Q: The target is the hemolysin expression modulator Hha from Enterobacterales.

Target sequence: MTRTDWLYKFRRIHNPDTLEKLYEHLSYTGDPAEEFVMTQAYDHRKAELATGKLFDRVPQHVWHFVK

Starting minibinder sequence: SYMDYIIEELDELSKEELEIYKEALKKLIKALEKGEKDLEKVFKSVRVHKLRDGRKVVNIIGLFVFYFTQEELLNIFKDILKEVEKRLQ

The predicted pose of the binder on its target:
Amino acid sequence: MTRTDWLYKFRRIHNPDTLEKLYEHLSYTGDPAEEFVMTQAYDHRKAELATGKLFDRVPQHVWHFVK
Amino acid sequence: SYMDYIIEELDELSKEELEIYKEALKKLIKALEKGEKDLEKVFKSVRVHKLRDGRKVVNIIGLFVFYFTQEELLNIFKDILKEVEKRLQ
């Protein structure tokens, strides 16, 4: 799966706690070869949830609001 | 290659965005050279993810770097900084 495929998968999740739990689960059970792109999509989705906006590319200033 | 991924990301950036990465990378490189291990303390828009087997991903204001050791990360940051500086002249 690409980064974009992972992002669309995570976009089904609207609760930040649920997203974190899913990411933690996939980090244990998923394909190690996909962890880099999955982690990128996870942080991207966290940024979307923190701002209530969808992005194709997260603007640099948004990262100040991501924990 | 890994640098092909980085170059592709950098080529999409404005000069203003590149300046932000330049300053962040300079601070992170200095901290790593001094032995600082907690990059999130050095620059607030930095996040580190620990992976299954001790490998790590650092997110630097939306630029992602995959690494295993601090020495590897330092070399990667230096290479990225060179590419950023080339684009800023």
């Amino acid at each position: 799966m690409t980064r974009t495929d992972w992002l669309y998968k995570f976009r089904r999740i609207h609760n930040p706690d649920t997203l974190e739990k899913l990411y933690e689960h996939l980090s244990y059970t998923g394909d190690p070869a996909e962890e880099f792109v999955m982690t990128q999509a996870y942080d991207h989705r966290k940024a979307e949830l923190a701002t209530g906006k969808l992005f194709d590319r997260v603007p640099q200033h948004v990262w100040h609001f991501v924990k | 290659s890994y640098m092909d991924y980085i170059i592709e990301e950098l080529d999409e950036l404005s000069k203003e965005e590149l300046e932000i990465y330049k300053e962040a990378l300079k601070k992170l490189i200095k901290a790593l050279e001094k032995g600082e291990k907690d990059l999130e303390k050095v620059f607030k828009s930095v996040r580190v993810h620990k992976l299954r087997d001790g490998r790590k991903v650092v997110n630097i204001i939306g630029l992602f770097v995959f690494y295993f050791t601090q020495e590897e990360l330092l070399n990667i940051f230096k290479d990225i900084l060179k590419e950023v500086e080339k684009r800023l002249q």

A: All structures and binding effects discussed here are computed predictions, not experimental measurements.

Q: What does Y5R+F66P do to the starting design?

A: It is predicted to diminish binding sharply. Binder Tyr5, in the first helix, and Phe66, in the third strand, both rest against target Phe36, and the mutant cannot be placed reliably on Hha. Losing both aromatic partners may be responsible, and proline may also disturb the strand.

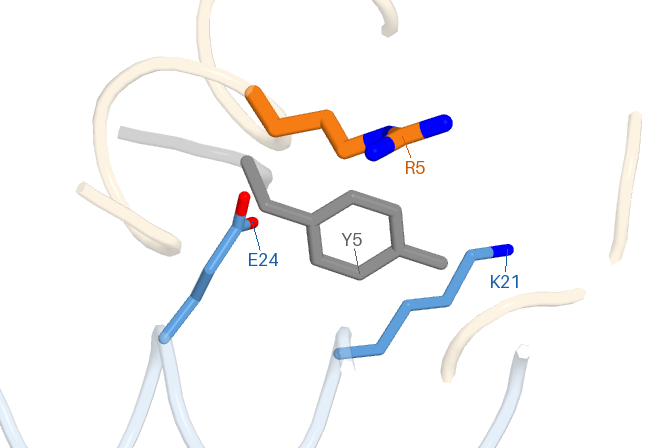
Y5R near target Lys21 and Glu24, with the old binder laid onto the new pose, the old side chain gray, the new one orange and target residues blue. These views use one predicted model apiece and draw its polar contacts as dashes; the text counts only contacts that most of the models share.

Q: What about L13F+S45G?

A: This pair is predicted to boost binding, and it becomes the current lead. Both mutations lie in binder loops. Leu13 only grazes target Arg57, whereas the larger Phe13 lies against it. Gly45 gives up the serine's hydrogen bond to target His64 and just brushes that residue and Trp63, while binder Lys44 settles against His64. Glycine may let the loop adjust, but neither mutation can be credited separately.

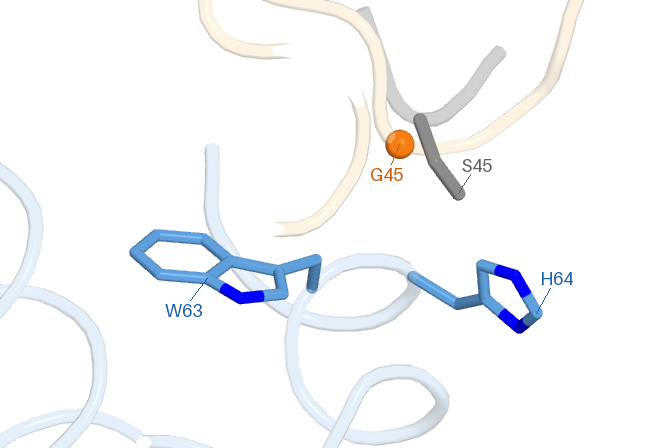
S45G beside target Trp63 and His64.

Q: How does I61L+F64P compare with that lead?

A: It is predicted to be strongly deleterious. In the lead, binder Ile61 reaches from a loop to target Gln60 and Trp63, and binder Phe64, in the third strand, covers target Phe36, Gln40 and Asp43. The mutant has no dependable bound arrangement. Proline is a plausible cause, since it removes the ring and suits strands poorly.

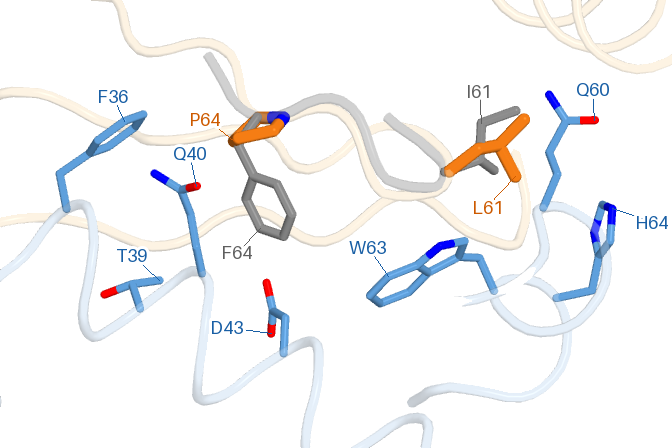
F64P and I61L with target Phe36, Thr39, Gln40, Asp43, Gln60, Trp63 and His64.

Q: And F64H by itself?

A: That mutation is predicted to diminish binding. Binder His64 meets the same target residues as the phenylalanine and adds a hydrogen bond to Asp43. Elsewhere, binder Tyr5 gains a hydrogen bond to target Gln40, while binder Tyr21 loses contact with target Gln60. The added polar bonds apparently do not make up for replacing a larger, hydrophobic ring.

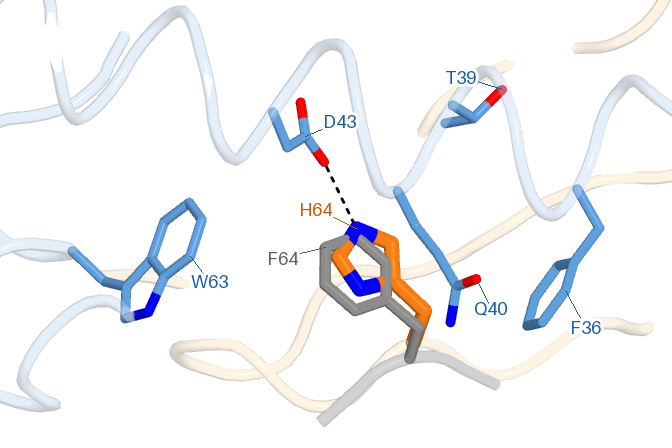
F64H among target Phe36, Thr39, Gln40, Asp43 and Trp63.

Q: What happens with N59M?

A: It is predicted to diminish binding greatly. Binder Asn59, in the second strand, forms a hydrogen bond with target Asp43. Methionine lacks the amide for that and leans on target Trp63 instead, and binder Val57 loses its contact with target Thr39. This suggests that the aspartate needs a polar partner here.

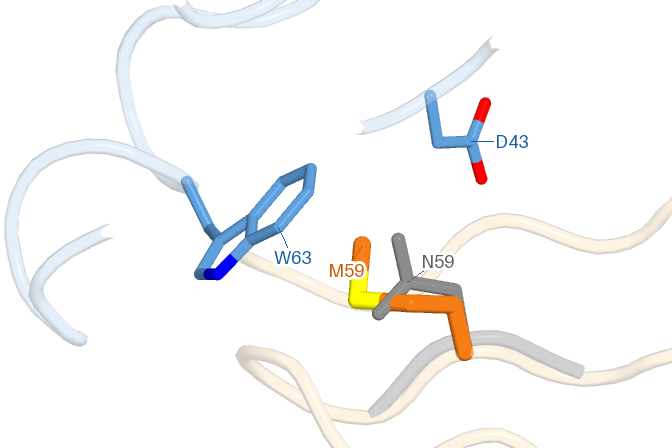
N59M with target Asp43 and Trp63.

Q: How does H49G+F64R fare?

A: The pair is predicted to be highly deleterious. Binder His49, in the first strand, nestles against target Thr39, Tyr42 and Asp43 and hydrogen bonds to the aspartate. Glycine removes that side chain, while arginine replaces the ring of binder Phe64 with a flexible, charged group. No trustworthy complex emerges, perhaps because both changes weaken the hold on the same target helix.

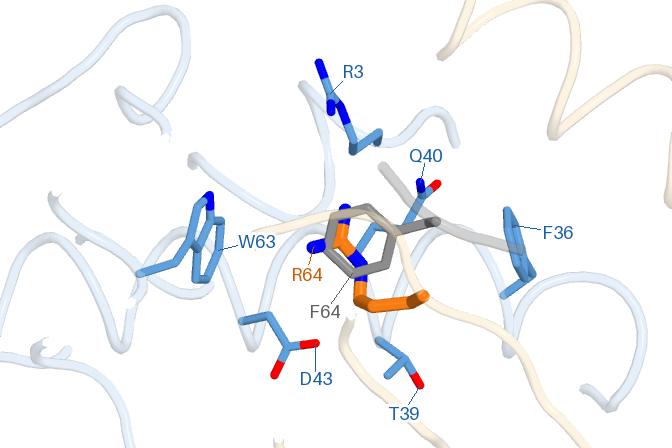
F64R with target Arg3, Phe36, Thr39, Gln40, Asp43 and Trp63.

Q: The next step is E12Q+F64L. What is its effect?

A: It is predicted to diminish binding severely. Binder Glu12, in the first helix, has only a glancing contact with target Arg57, whereas binder Phe64 is central to the interface. Leucine may be hydrophobic without matching the ring's broad, flat shape. The mutant's placement is too uncertain to confirm that, and the lost charge could matter too.

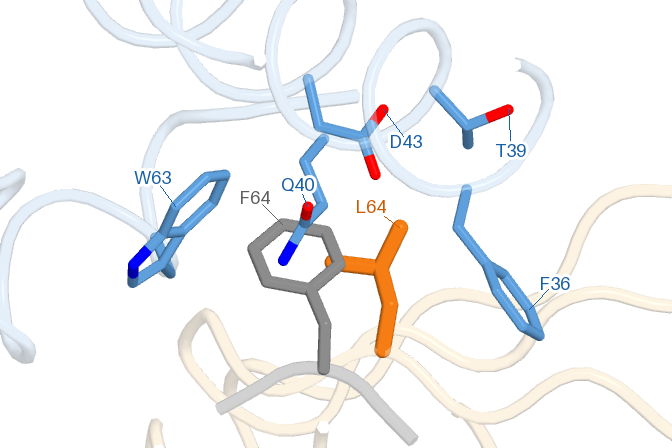
F64L among target Phe36, Thr39, Gln40, Asp43 and Trp63.

Q: What about E17A+F66Y?

A: This is predicted to be strongly deleterious. Binder Glu17, in the second helix, lies against target Gln60 and makes a backbone hydrogen bond to it. Alanine trims that side chain, and tyrosine adds a hydroxyl to the binder ring facing target Phe36. Either could hurt, but without a reliable bound structure the new contacts are unknown.

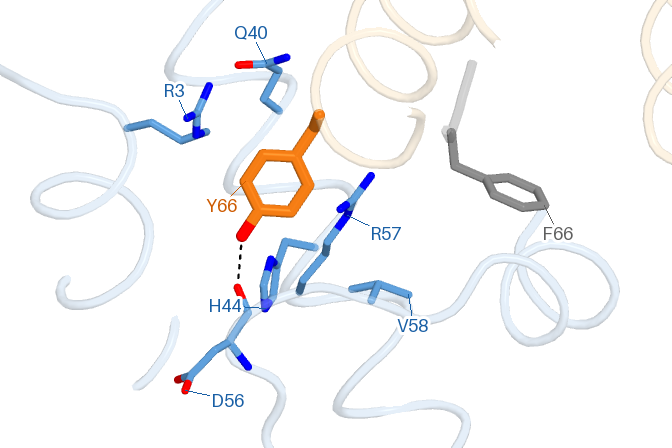
F66Y, with the old binder laid onto the new pose, near target Arg3, Gln40, His44, Asp56, Arg57 and Val58.

Q: And R52T+F64Y?

A: Together they are predicted to diminish binding by a wide margin. Binder Arg52, in the first strand, hydrogen bonds to the backbone of target Ser27, Tyr28 and Gly30, at a helix end well suited to a positive side chain. Of those bonds, the shorter threonine keeps only the one to Ser27, though it adds a bond to target Glu35. Binder Tyr64 retains the phenylalanine's contacts, and binder Val57 parts from target Thr39. Lost reach or an awkward hydroxyl could explain the result.

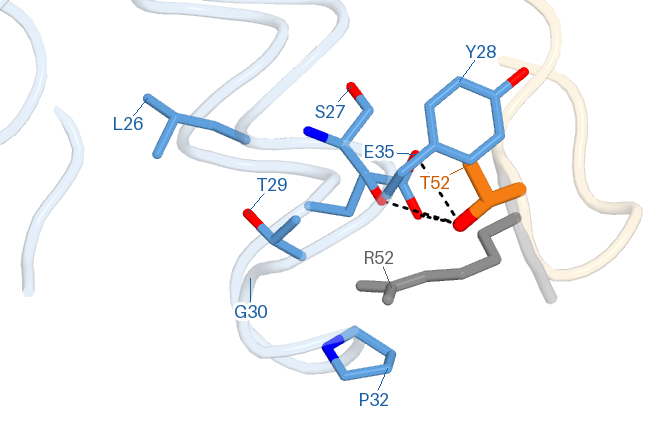
R52T beside target Leu26, Ser27, Tyr28, Thr29, Gly30, Pro32 and Glu35.

Q: What does K27E+F66Y do?

A: It is predicted to be very deleterious. Binder Lys27, in the second helix, has no lasting contact with Hha, yet the mutant cannot be positioned with any certainty. Both pairs containing F66Y behave this way, which hints that a hydroxyl is unwelcome near target Phe36, although the charge reversal might also unsettle the binder.

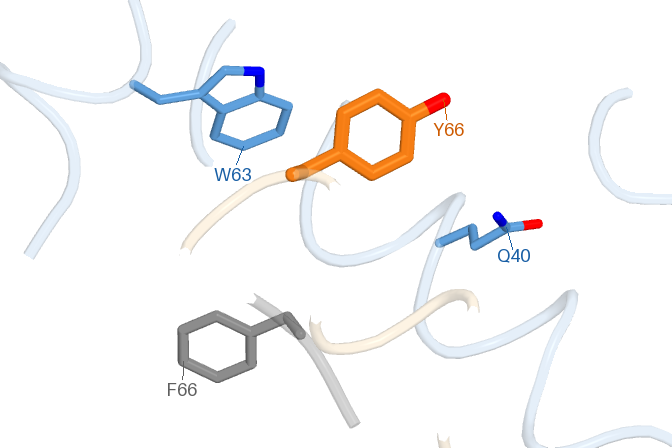
F66Y, with the old binder laid onto the new pose, near target Gln40 and Trp63.

Q: How about E12K+K44P?

A: This step is predicted to be beneficial, and both mutations join L13F+S45G in the current lead. Binder Pro44 rests on target His64 as the lysine does, and binder Arg52 gains contact with target Tyr28. Binder Lys12 trades the glutamate's faint contact with target Arg57 for a place near target Arg3, a like charge. These contacts do not readily explain the gain, though proline may stiffen the loop in a useful shape.

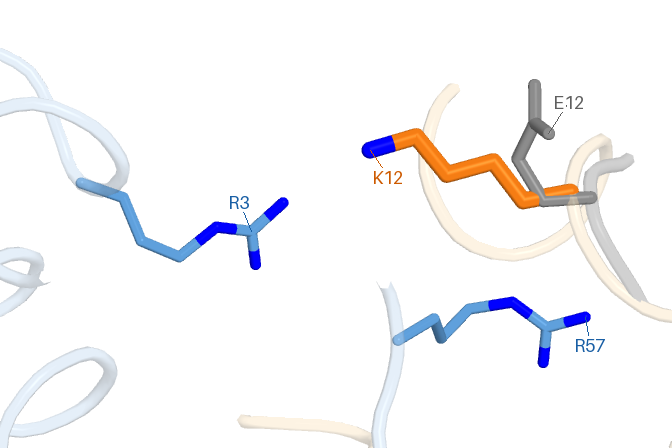
E12K with target Arg3 and Arg57.

Q: What does I61L do alone on this lead?

A: It is predicted to be neutral, so the lead keeps Ile61. Leucine sits against target Gln60 and Trp63 just as its isomer does. Binder Arg47 picks up a contact with Trp63, and binder Glu9 loses its salt bridge to target Arg3. This tolerance points to F64P as the likelier problem in I61L+F64P.

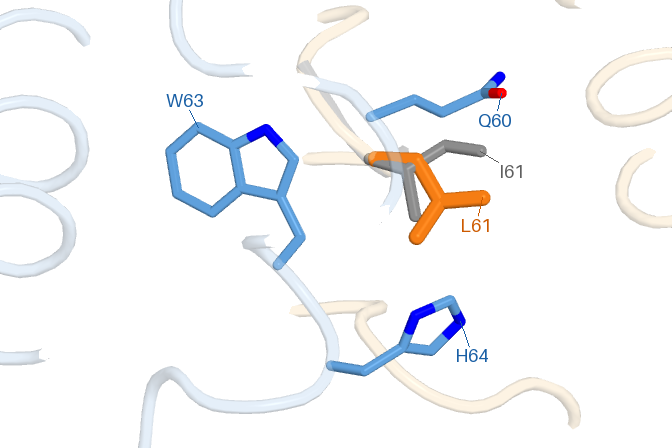
I61L beside target Gln60, Trp63 and His64.

Q: And H49G+I61M?

A: That combination is predicted to diminish binding sharply. Binder Met61 keeps the contacts with target Gln60 and Trp63 and adds a backbone hydrogen bond to the latter. Binder Gly49, however, loses the histidine's whole grip on target Thr39, Tyr42 and Asp43, and binder Arg47 no longer lies against Asp43, among other losses. The missing histidine is the more plausible cause, though it is not isolated here.

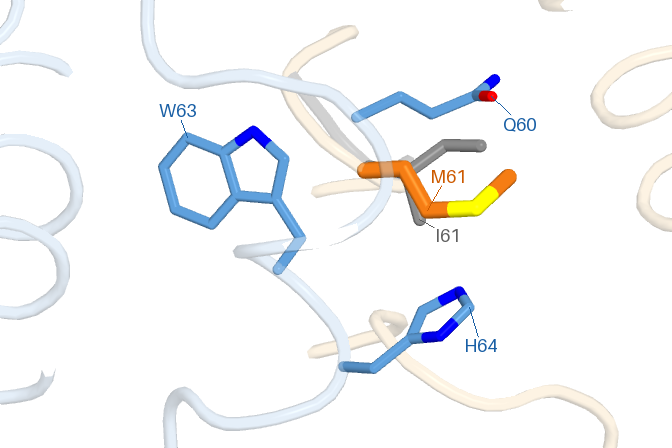
I61M beside target Gln60, Trp63 and His64.

Q: What is the outcome of H49R+F66P?

A: It is predicted to be deleterious. Binder Arg49 stays against target Tyr42, forms a salt bridge with Asp43 and bonds to the backbone of Lys67, but it loses target Thr39 and approaches the positive target Lys46. Binder Pro66 still touches target Phe36. Charge repulsion or a strained strand may outweigh the new bonds.

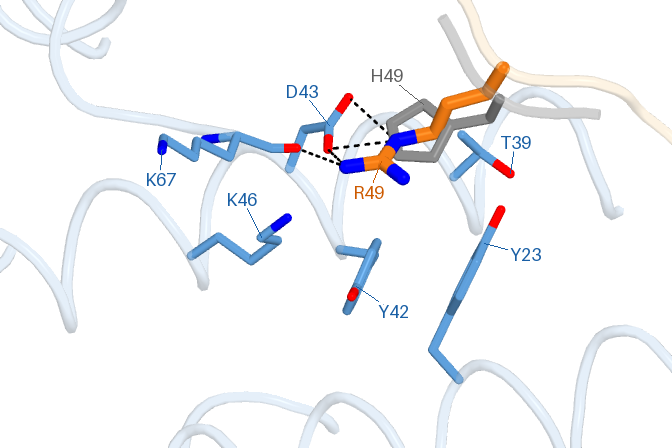
H49R among target Tyr23, Thr39, Tyr42, Asp43, Lys46 and Lys67.

Q: How does E9Y fare?

A: The mutation is predicted to diminish binding. Binder Glu9, in the first helix, forms a salt bridge with target Arg3, whereas tyrosine only skims target Arg3 and Gln40. The ring seems to give up a charge pairing without finding a snug surface in return.

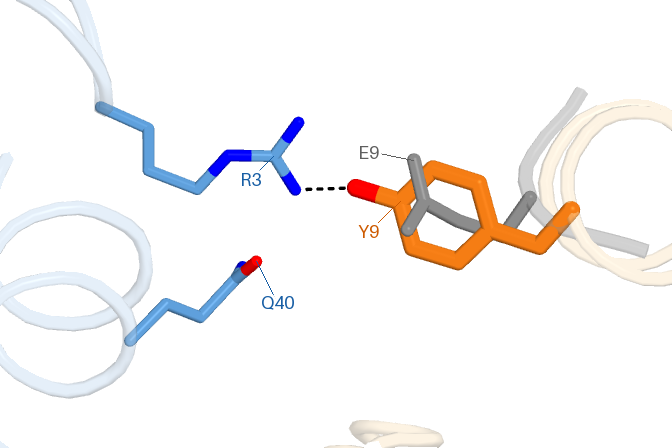
E9Y with target Arg3 and Gln40.

Q: What about R55K?

A: It is predicted to boost binding and is carried into the current lead. Binder Arg55, in the second strand, hardly reaches target Pro32, while Lys55 makes a salt bridge with target Glu35. The charge is unchanged, so its placement probably matters. The gain comes even though binder Glu9, Phe13 and Tyr21 lose their respective contacts with target Arg3, Arg57 and Gln60.

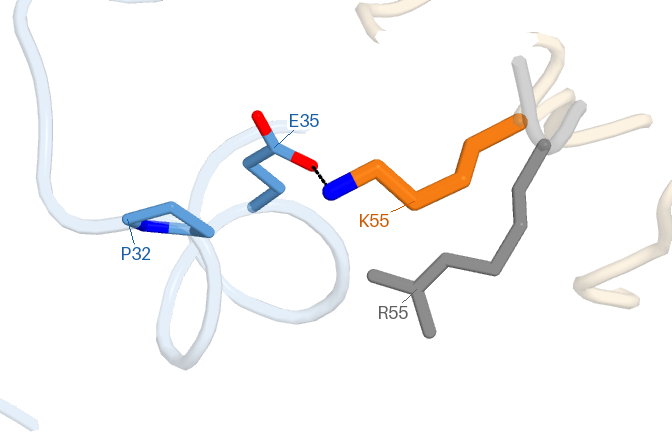
R55K with target Pro32 and Glu35.

Q: What happens with I61W?

A: It is predicted to be neutral and is not kept. Binder Trp61 retains target Gln60 and Trp63 and extends to target His64, and binder Tyr21 regains its contact with Gln60. The site appears to have room for a larger hydrophobic group without rewarding it.

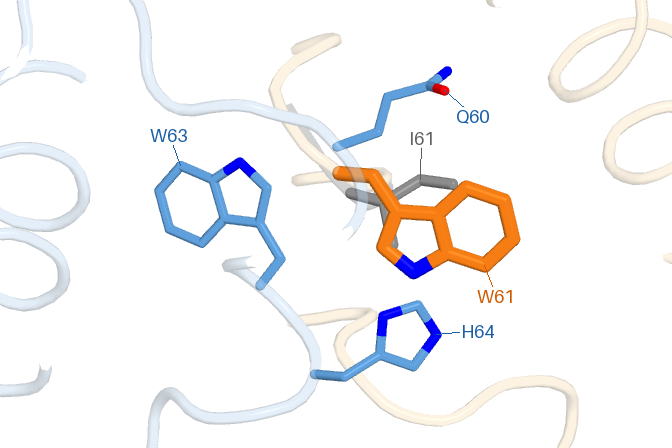
I61W beside target Gln60, Trp63 and His64.

Q: And E17A alone?

A: It is predicted to be deleterious. In this lead, binder Glu17 forms a salt bridge with target Arg57 as well as lying against target Gln60. Alanine keeps only the backbone hydrogen bond to Gln60. Binder Glu9 pairs with Arg57 instead, but the positive binder Lys12 also comes close, so the exchange seems a poor substitute.

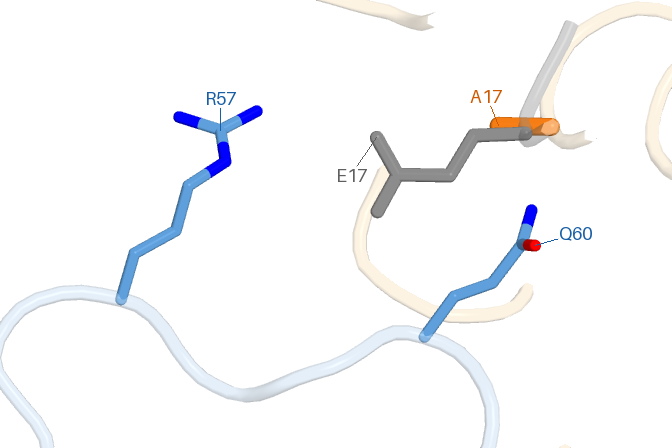
E17A with target Arg57 and Gln60.

Q: Which design is best overall?

A: The one carrying E12K+L13F+K44P+S45G+R55K. It is predicted to bind far better than the starting design, and its interface is modelled with confidence.

Final sequence: SYMDYIIEELDKFSKEELEIYKEALKKLIKALEKGEKDLEKVFPGVRVHKLRDGKKVVNIIGLFVFYFTQEELLNIFKDILKEVEKRLQ

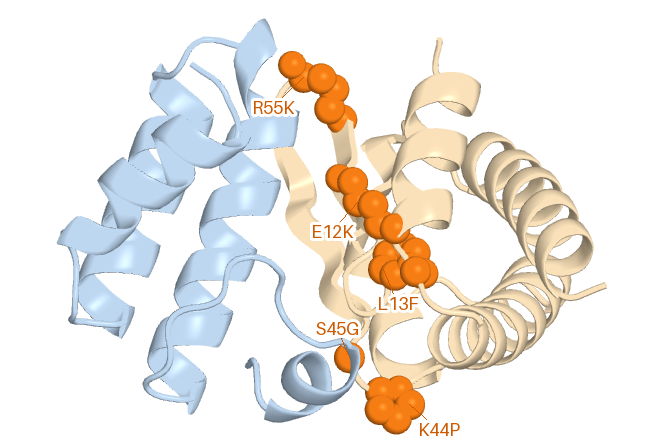
The final complex, with the target pale blue, the binder pale orange and side chains that differ from the start as orange spheres.

Q: What does Hha want from a binder?

A: The predictions favor hydrophobic cover for target Phe36, supplied by binder Tyr5, Val57, Phe64 and Phe66. Phenylalanine is preferred at binder positions 64 and 66, though only F64H tests either alone. Next to that patch, target Asp43 calls for polar partners: hydrogen bonds from binder His49 and Asn59, and a salt bridge from binder Arg47.

Around this core, they favor well-placed charges. Binder Arg52 and Lys55 pair with target Glu35, Arg52 also reaches the nearby target backbone, and binder Glu17 pairs with target Arg57. Binder position 61 accepts isoleucine, leucine or tryptophan against target Gln60 and Trp63. Binder Pro44 and Gly45 appear to suit the loop by target His64, although each arrives with another mutation.

The predictions argue against putting proline in the binder's third strand, replacing its central phenylalanines, removing the partners of target Asp43, or swapping binder Glu9 for tyrosine or Glu17 for alanine. An extra hydrogen bond or a bigger side chain is not enough by itself to improve predicted binding.